# Editing a nanobody against ribosomal protein eS6

The target was small ribosomal subunit protein eS6 from a Micrarchaeota archaeon, possibly a single domain of it: MRVMQLIIADPKNGKSYKVEIPKDKEVEFVGKKIGDKVDGGVVGAAGYELELTGGSDDSGFPMRSDVAGQRKIRALLTKGVGYHTKEKGMQRKKVVRGNTYSSSIVQINAKIVKAGPIALDELFKSEGKKEEKK

The starting binder was a nanobody of 121 residues: QVQLVESGGGLVQAGGSLRLSCAASGFTDPIHIVHWYRQAPGKEREWVAAINMRTGTLHYADSVKGRFTISRDNAKNTVYLQMNSLKPEDTAVYYCNVIVERRSGIFDIYWGQGTQVTVSS

In silico complex, binder last:
Amino acid sequence: MRVMQLIIADPKNGKSYKVEIPKDKEVEFVGKKIGDKVDGGVVGAAGYELELTGGSDDSGFPMRSDVAGQRKIRALLTKGVGYHTKEKGMQRKKVVRGNTYSSSIVQINAKIVKAGPIALDELFKSEGKKEEKK
Amino acid sequence: QVQLVESGGGLVQAGGSLRLSCAASGFTDPIHIVHWYRQAPGKEREWVAAINMRTGTLHYADSVKGRFTISRDNAKNTVYLQMNSLKPEDTAVYYCNVIVERRSGIFDIYWGQGTQVTVSS
Repeated sequence: MRVMQLIIADPKNGKSYKVEIPKDKEVEFVGKKIGDKVDGGVVGAAGYELELTGGSDDSGFPMRSDVAGQRKIRALLTKGVGYHTKEKGMQRKKVVRGNTYSSSIVQINAKIVKAGPIALDELFKSEGKKEEKK
Repeated sequence: QVQLVESGGGLVQAGGSLRLSCAASGFTDPIHIVHWYRQAPGKEREWVAAINMRTGTLHYADSVKGRFTISRDNAKNTVYLQMNSLKPEDTAVYYCNVIVERRSGIFDIYWGQGTQVTVSS
């Protein structure tokens, strides 16, 4: 079962917060692009405005802001001229995703651009590791 | 199976009161934060109030301070929103939203289905 996670970076304190995006709210992200803003209330961060900064797909391939669309995996070869003696050792798989979020993206990175009334440290504070719980 | 059950909505005259409940069940970890939101027809969803279930800290939007009170029943994982001095502009579907830490540092978000509040003048 695929789960879409949002990782929110707070540039003021260097902390990150992981939140699972509810299934019925994934639509708020699909179709957006790196650089777009989203309302943090979707994930419980009331009043926050978040800027999308990247992500990765379900195979771990990263998104790139400089690649348009939802580009698929690609290794572009020069057409058949295998003059290439060097192609062999330098066969690089440059597998990336474009800058547009799709249902294949399972990790979304974002940063805070406007803070809400409740600090993320309060909203997403990790319990002090109740050691009794193991 | 996690459940959030909102109740207490209805039709009320301006100046009246309603008490909403958000009852949580099926959670294997303690709920950390409970928010109340509302959404009026044609408007964006608006945050209303929150309670930190670990500390008891309460937060209110300016538009409801002094009229709405959030409280809890620790034993029942239930949060209440007492809404007094209701105005027609309070008409909306009210949702509860909870934050739960499922694993250290990883948080799950749950939304209820909403309960309609209608305030007639």

The site joined several pieces of the target: a strand running through K18, V19 and E20, a short helix at G41 to V43 with the loop after it, and a stretch from P117 to E127 that included the hydrophobic I118, L123 and F124. All three of the nanobody's CDR loops met this surface, as did several framework residues. Numbering runs sequentially along each chain and follows no antibody scheme.

Every structure and outcome here was computed, and none was measured. Each step edited the best design so far, called the baseline, and was compared with it.

Step 1. H32Y+R54S changed CDR1 and CDR2 together. The binder's H32 had hydrogen-bonded to the target backbone at E122 and L123, while R54 had bonded to the backbone at K125 and formed a salt bridge with E127. The pair was predicted to be strongly deleterious and was dropped. The variant had no reliable placement on the target. Tyrosine may have been too bulky, and serine could not replace arginine's charge or reach, but the two effects could not be separated.

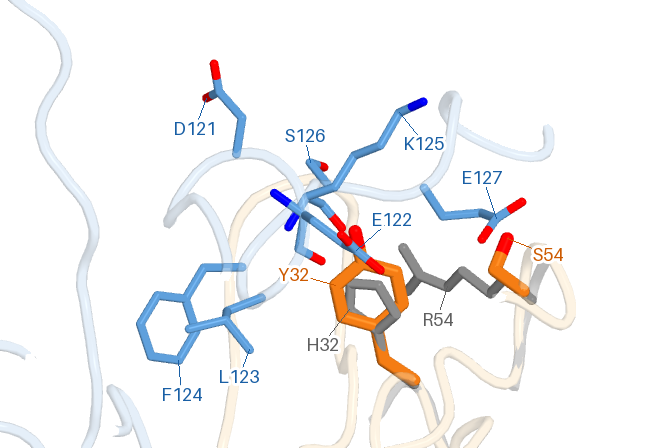
H32Y+R54S overlaid on the earlier pose near target residues D121 to E127, with old side chains in gray, new ones in orange and the target in blue. These views use one predicted model apiece and draw its polar contacts as dashes; the description keeps to bonds found in a majority of the models.

Step 2. I99N+F107G replaced two hydrophobic residues in CDR3. I99 had rested against the target's G44, L123 and F124. F107 had lain against F124 and K125, with its backbone hydrogen-bonded to the target strand at K18 and E20. The result was computed to be unfavorable, so the baseline stood. The binding geometry became uncertain, plausibly because both edits took nonpolar surface away from the target's F124.

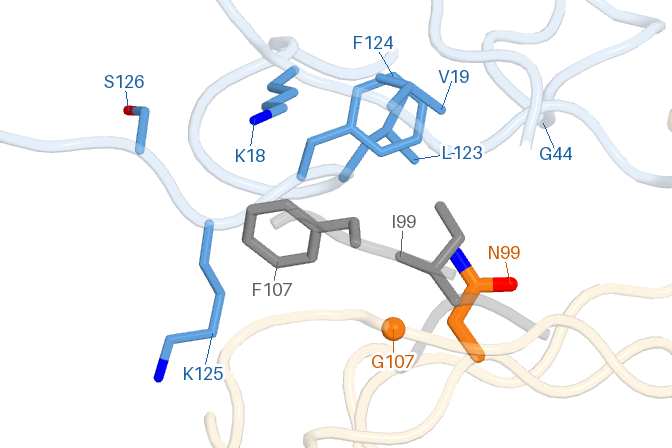
I99N+F107G beside the target's K18, V19, G44, L123 and F124.

Step 3. H32Y+R54Y put tyrosine in place of both the histidine that bonded to the target backbone and the arginine that paired with the target's E127. By the model, this variant was far less likely to bind, and it was discarded. Again no dependable pose emerged. A large neutral residue at 54 fared no better than a small one, though the shared H32Y could have accounted for both results.

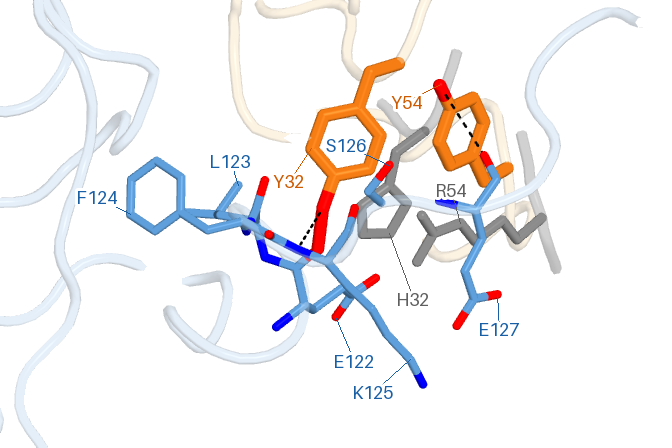
H32Y+R54Y beside the target's E122 to E127.

Step 4. H32N+I33F altered neighboring positions in CDR1, where H32 had bonded to the target backbone at E122 and L123, and I33 had touched only L123. The combination was predicted to be beneficial and became the baseline. N32 hydrogen-bonded to the backbone of the target's K125, and F33 spread across I118, E122 and L123. Elsewhere, the binder's R103 gained a salt bridge with E20, while its H59 packed less against E122. An aromatic ring covering more of the hydrophobic patch, next to a compact hydrogen-bond donor, was a reasonable explanation, although neither edit was tested alone.

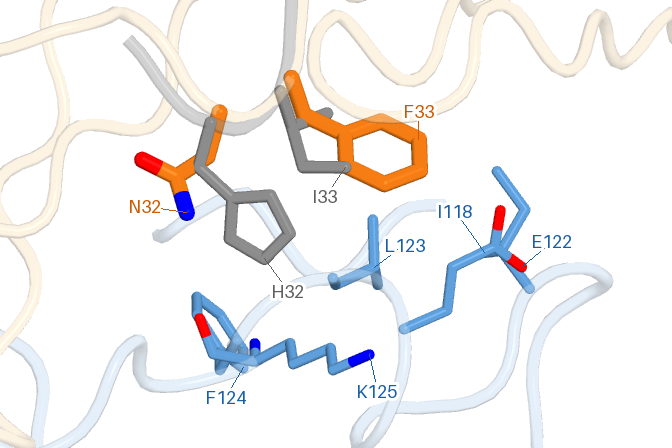
H32N+I33F with the target's I118 and E122 to K125.

Step 5. A50N+R54Q made two CDR2 positions into amides. A50 had only grazed the target's I118, whereas R54 had lain along E127 and formed a salt bridge with it. The edits were expected to hurt badly and were not kept. The model could not settle on a pose. Every replacement of R54 so far had ended this way, which suggested that its positive charge mattered, but each came with a second edit. Here that edit put a polar group beside a nonpolar target residue.

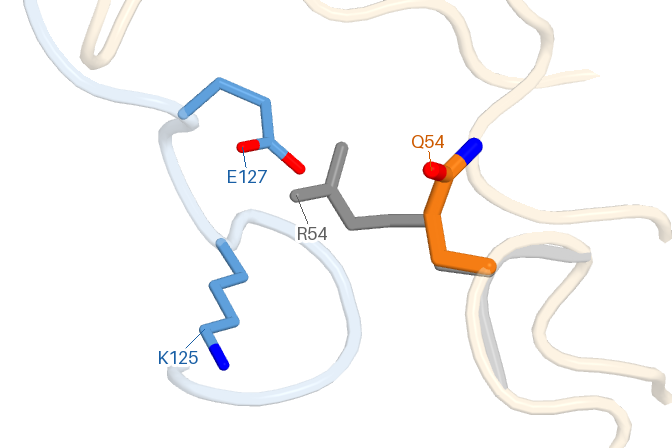
R54Q overlaid on the earlier pose, next to the target's K125 and E127.

Step 6. S104D+G105L edited the tip of CDR3. S104 had brushed the target's S126, G128 and K129, and G105 had been in similarly light contact with K18 and S126. The pair was computed to be unfavorable, leaving the baseline unchanged. D104 found no consistent partner, and L105 added no real packing. The binder's R103 and I106 both lost their hold on the target's E20, so the cost may have come from disturbing the neighboring part of the loop.

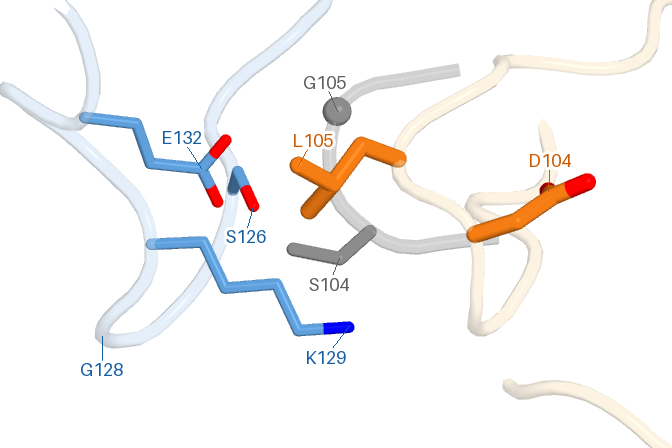
S104D+G105L near the target's S126, G128, K129 and E132.

Step 7. I106T changed a single CDR3 residue that had packed against K18 and E20 on the target strand. This was predicted to be highly deleterious, and isoleucine stayed. Threonine only skimmed the target's Q5 and E20, and the salt bridge from the binder's R103 to E20 disappeared. Lysine and glutamate have nonpolar stems beneath their charged tips, and the shorter, more polar threonine probably covered these poorly.

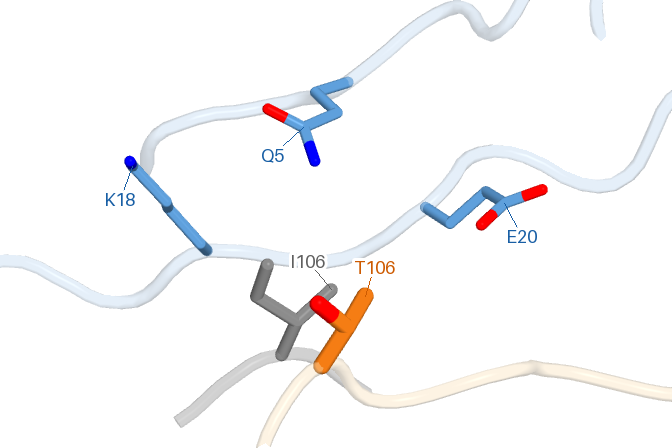
I106T with the target's Q5, K18 and E20.

Step 8. F33Q+I106P replaced the ring lying over the target's I118, E122 and L123, along with the isoleucine on K18 and E20. The model judged the variant less likely to bind, and it was set aside. The nanobody adopted a different pose, in which Q33 bonded to the target backbone at G44 and touched L123, while P106 had only glancing contact with K25, E28 and V42. Giving up two hydrophobic contacts may have released the earlier arrangement, and proline could also have reshaped CDR3.

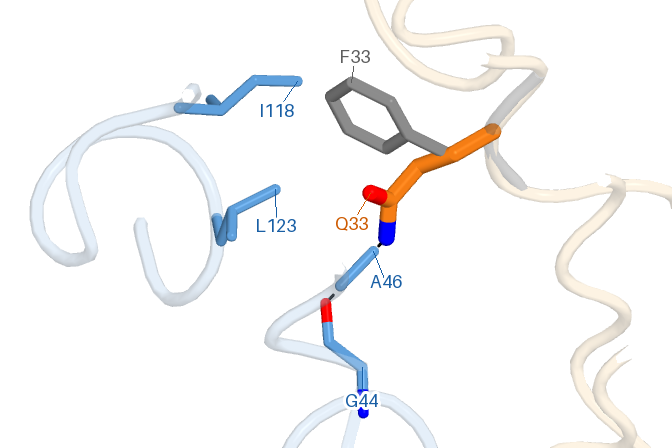
F33Q, with the old binder overlaid on the new pose, near the target's G44, A46, I118 and L123.

Step 9. D108A replaced a CDR3 aspartate that had sat close to the target's E20, another negative charge. The edit was computed to be favorable and was carried forward. Alanine made almost no contact with E20, and no new interaction appeared. The gain most likely came from removing electrostatic repulsion, which shows how a design can improve without adding a contact.

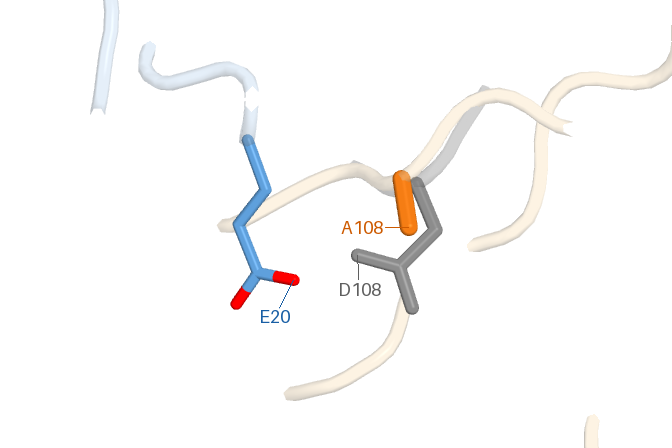
D108A beside the target's E20.

Step 10. F107L swapped the ring that lay against the target's F124 and K125 for a smaller hydrophobic side chain, at the position whose backbone paired with K18 and E20. It was expected to hurt a great deal, and the baseline was retained. Leucine preserved the backbone bonds and touched V19 and F124, but no longer K125. The binder's R102 packed more against E20, yet R54 lost its salt bridge to E127, and E101 lost its bonds to S126 and E127. The phenylalanine ring may have helped hold that target loop where other binder residues could reach it.

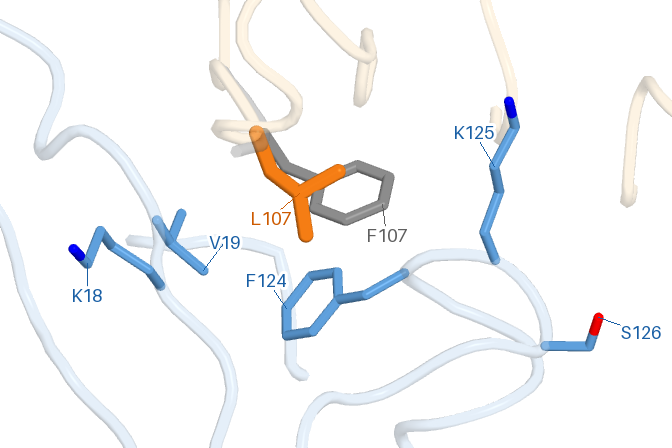
F107L among the target's K18, V19, F124, K125 and S126.

Step 11. H59G+R103K changed one residue each in CDR2 and CDR3. H59 had packed against the target's I118 and hydrogen-bonded to E122, and R103 had formed a salt bridge with E20. The variant was much less likely to bind, by the model, and was not adopted. Neither new residue kept a lasting contact, even though lysine preserved the charge. The binder's A108 moved against E20, while I99 came off L123. Losing interactions in two parts of the site probably explained the drop, with each edit's share unknown.

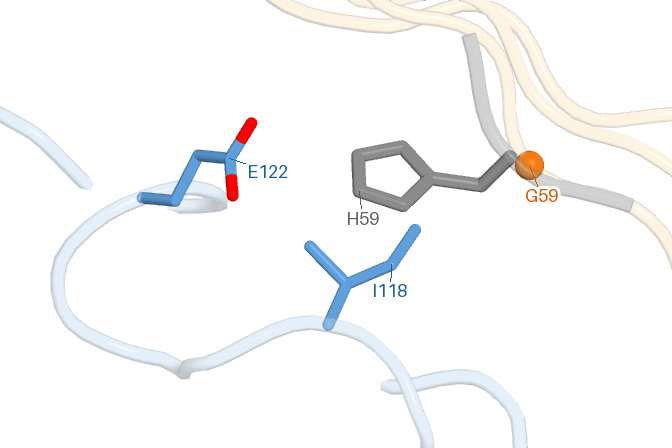
H59G next to the target's I118 and E122.

Step 12. T57P placed proline at a CDR2 position that had only just reached the target's E122. It was predicted to be neutral, so the baseline kept threonine. Proline's contact with E122 was equally faint. The position seemed to contribute little to the interface and to tolerate a more rigid backbone.

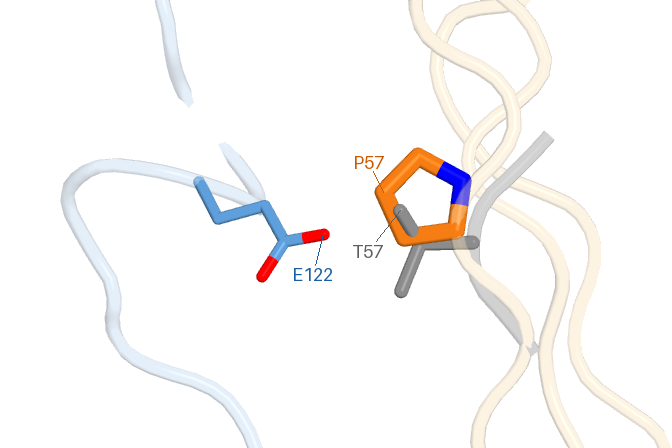
T57P near the target's E122.

Step 13. G105K added a long, positive side chain where glycine's backbone had been hydrogen-bonded to the target's S126. The computed effect was negligible, and the edit was not carried forward. Lysine only brushed K18 and S126, without the backbone bond, while the framework's R45 picked up a salt bridge with the target's E28. There was evidently room for a side chain at 105, but this one found little to do.

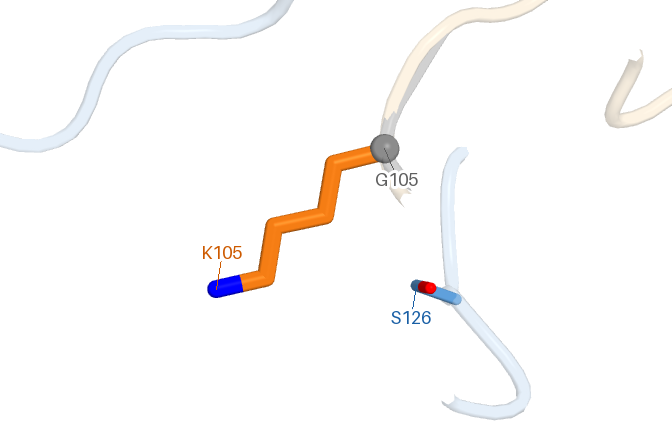
G105K near the target's S126.

Step 14. F107K put lysine in place of the ring on the target's F124 and K125, where the binder backbone also paired with K18 and E20. This was predicted to be deleterious, and phenylalanine remained. Lysine lay against V19 and F124 but kept only the backbone bond to E20. The binder's R54 and E101 each lost a contact with E127. As with leucine, a nonaromatic side chain seemed unable to support the neighboring target loop, although the contacts did not explain why lysine cost less.

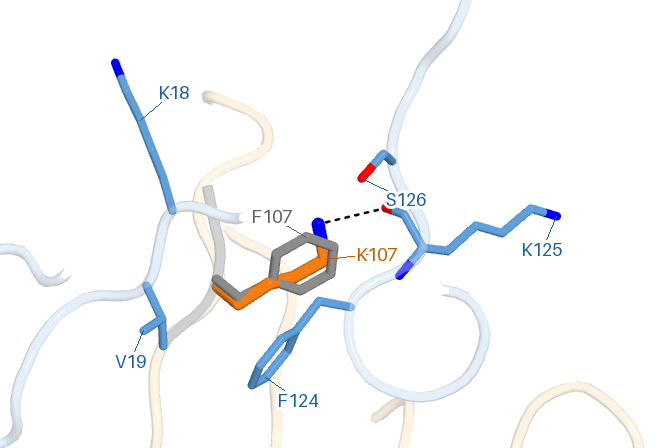
F107K with the target's K18, V19 and F124 to S126.

Step 15. E101A+A108G shortened two CDR3 residues. E101 had packed against the target's S126 and hydrogen-bonded both to it and to the backbone of E127, while A108 had scarcely touched E20. The pair was expected to help, and it became the new baseline. A101 only grazed K125, and G108 stayed in light contact with E20. The gains lay elsewhere, as the binder's H35 packed against G44, R45 paired with E28, and I106 reached V19. Removing an acid near the target's E127, or freeing the backbone at 108, may have let the binder settle better.

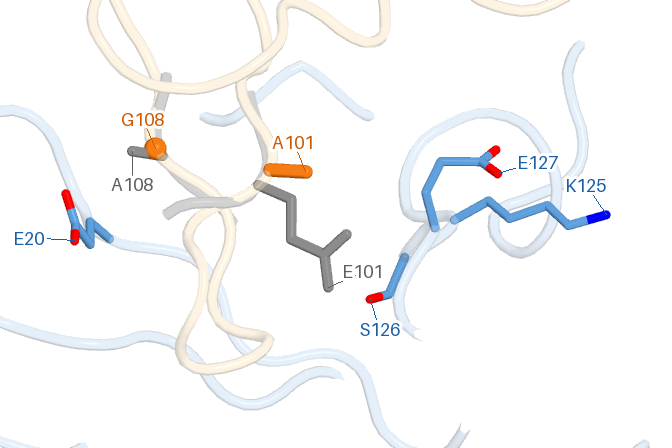
E101A+A108G with the target's E20, K125, S126 and E127.

Step 16. G105N+G108N replaced two CDR3 glycines that had been in faint contact with the target's K18 and E20, respectively. The change was computed to be very unfavorable and was dropped. N105 made a backbone hydrogen bond to S126, and N108 packed against and bonded to E20. However, the binder's I106 came away from K18 and V19, and F107 from S126. The new polar contacts apparently did not make up for the packing lost between them.

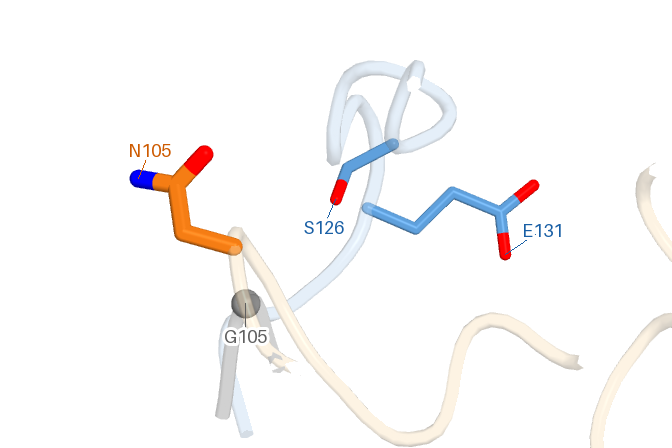
G105N near the target's S126 and E131.

Step 17. G108Q changed just the glycine that sat lightly against the target's E20. By the model, the variant was less likely to bind, so glycine stayed. Glutamine packed against E20 and hydrogen-bonded to it, but the binder's I106 again lost V19. With the aspartate and asparagine results, this suggested that position 108 did best when small and uncharged, perhaps because larger residues shifted the loop off the target strand.

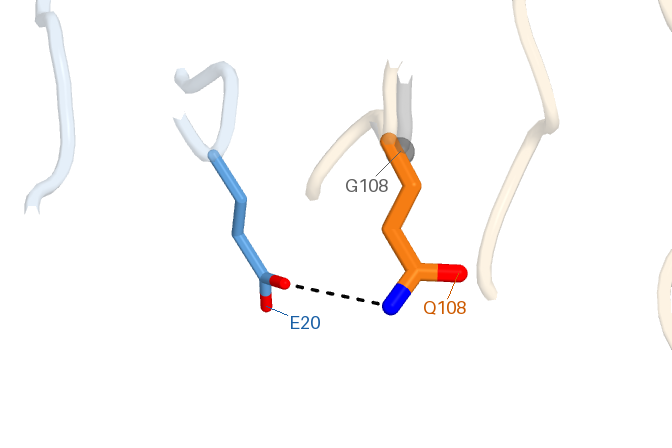
G108Q beside the target's E20.

Step 18. I109L moved the branch point of a CDR3 side chain that had packed against the target's P22 and V43. The edit was expected to hurt and was not kept. Leucine retained both contacts and added V19, but the binder's H35 lost its packing on G44, R45 its salt bridge to E28, and W111 its bond to the backbone of V42. The different shape probably nudged the neighboring face of the nanobody out of position.

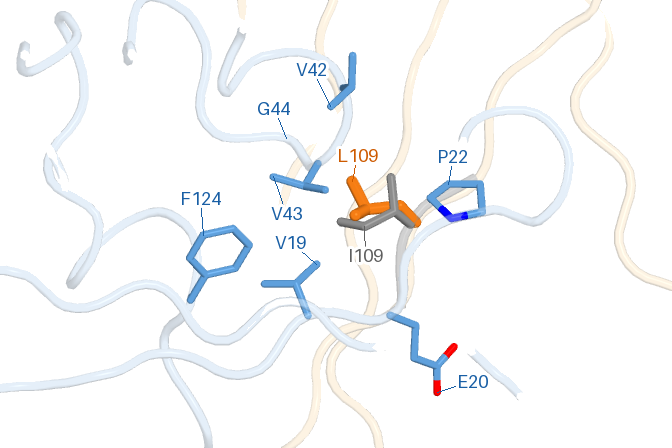
I109L among the target's V19, E20, P22, V42 to G44 and F124.

The best design overall came from step 15 and differed from the start by H32N+I33F+E101A+D108G. It was predicted to be far more likely to bind than the starting nanobody, and its interface was modelled with confidence.

Its sequence was: QVQLVESGGGLVQAGGSLRLSCAASGFTDPINFVHWYRQAPGKEREWVAAINMRTGTLHYADSVKGRFTISRDNAKNTVYLQMNSLKPEDTAVYYCNVIVARRSGIFGIYWGQGTQVTVSS

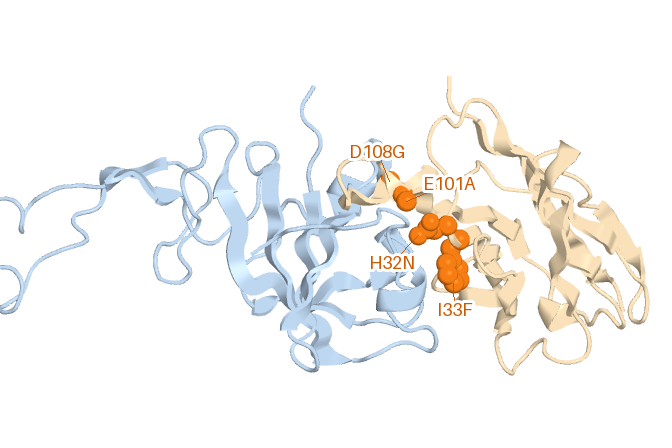
The whole final complex, with the target in pale blue, the binder in pale orange and the side chains that differ from the start as orange spheres.

For this target, the predictions favored close hydrophobic packing from CDR3. The clearest preferences were for phenylalanine at binder position 107, against the target's F124 and K125, isoleucine at 106, across K18 to E20, and isoleucine at 109, on P22 and V43. Even conservative substitutions there were predicted to hurt. The binder's I99 and F33 covered the patch around the target's L123, with a compact N32 bonding to the backbone nearby, though these positions were only tested in pairs.

Around that core, the favored design met the target's acids with complementary partners: the binder's R54 for E127, R102 for E20, R45 for E28 and D39, and N52 and H59 for E122. Its H35, Y37 and W111 bonded to the target backbone between G41 and G44, and W47 rested on A46 and P117. These were features of the model whose individual worth was not isolated.

The predictions also favored a small, uncharged residue at binder position 108 and accepted alanine at 101. They argued against placing an acid beside the target's E20, trimming the hydrophobic side chains that carried the interface, or adding hydrogen bonds at the expense of neighboring packing.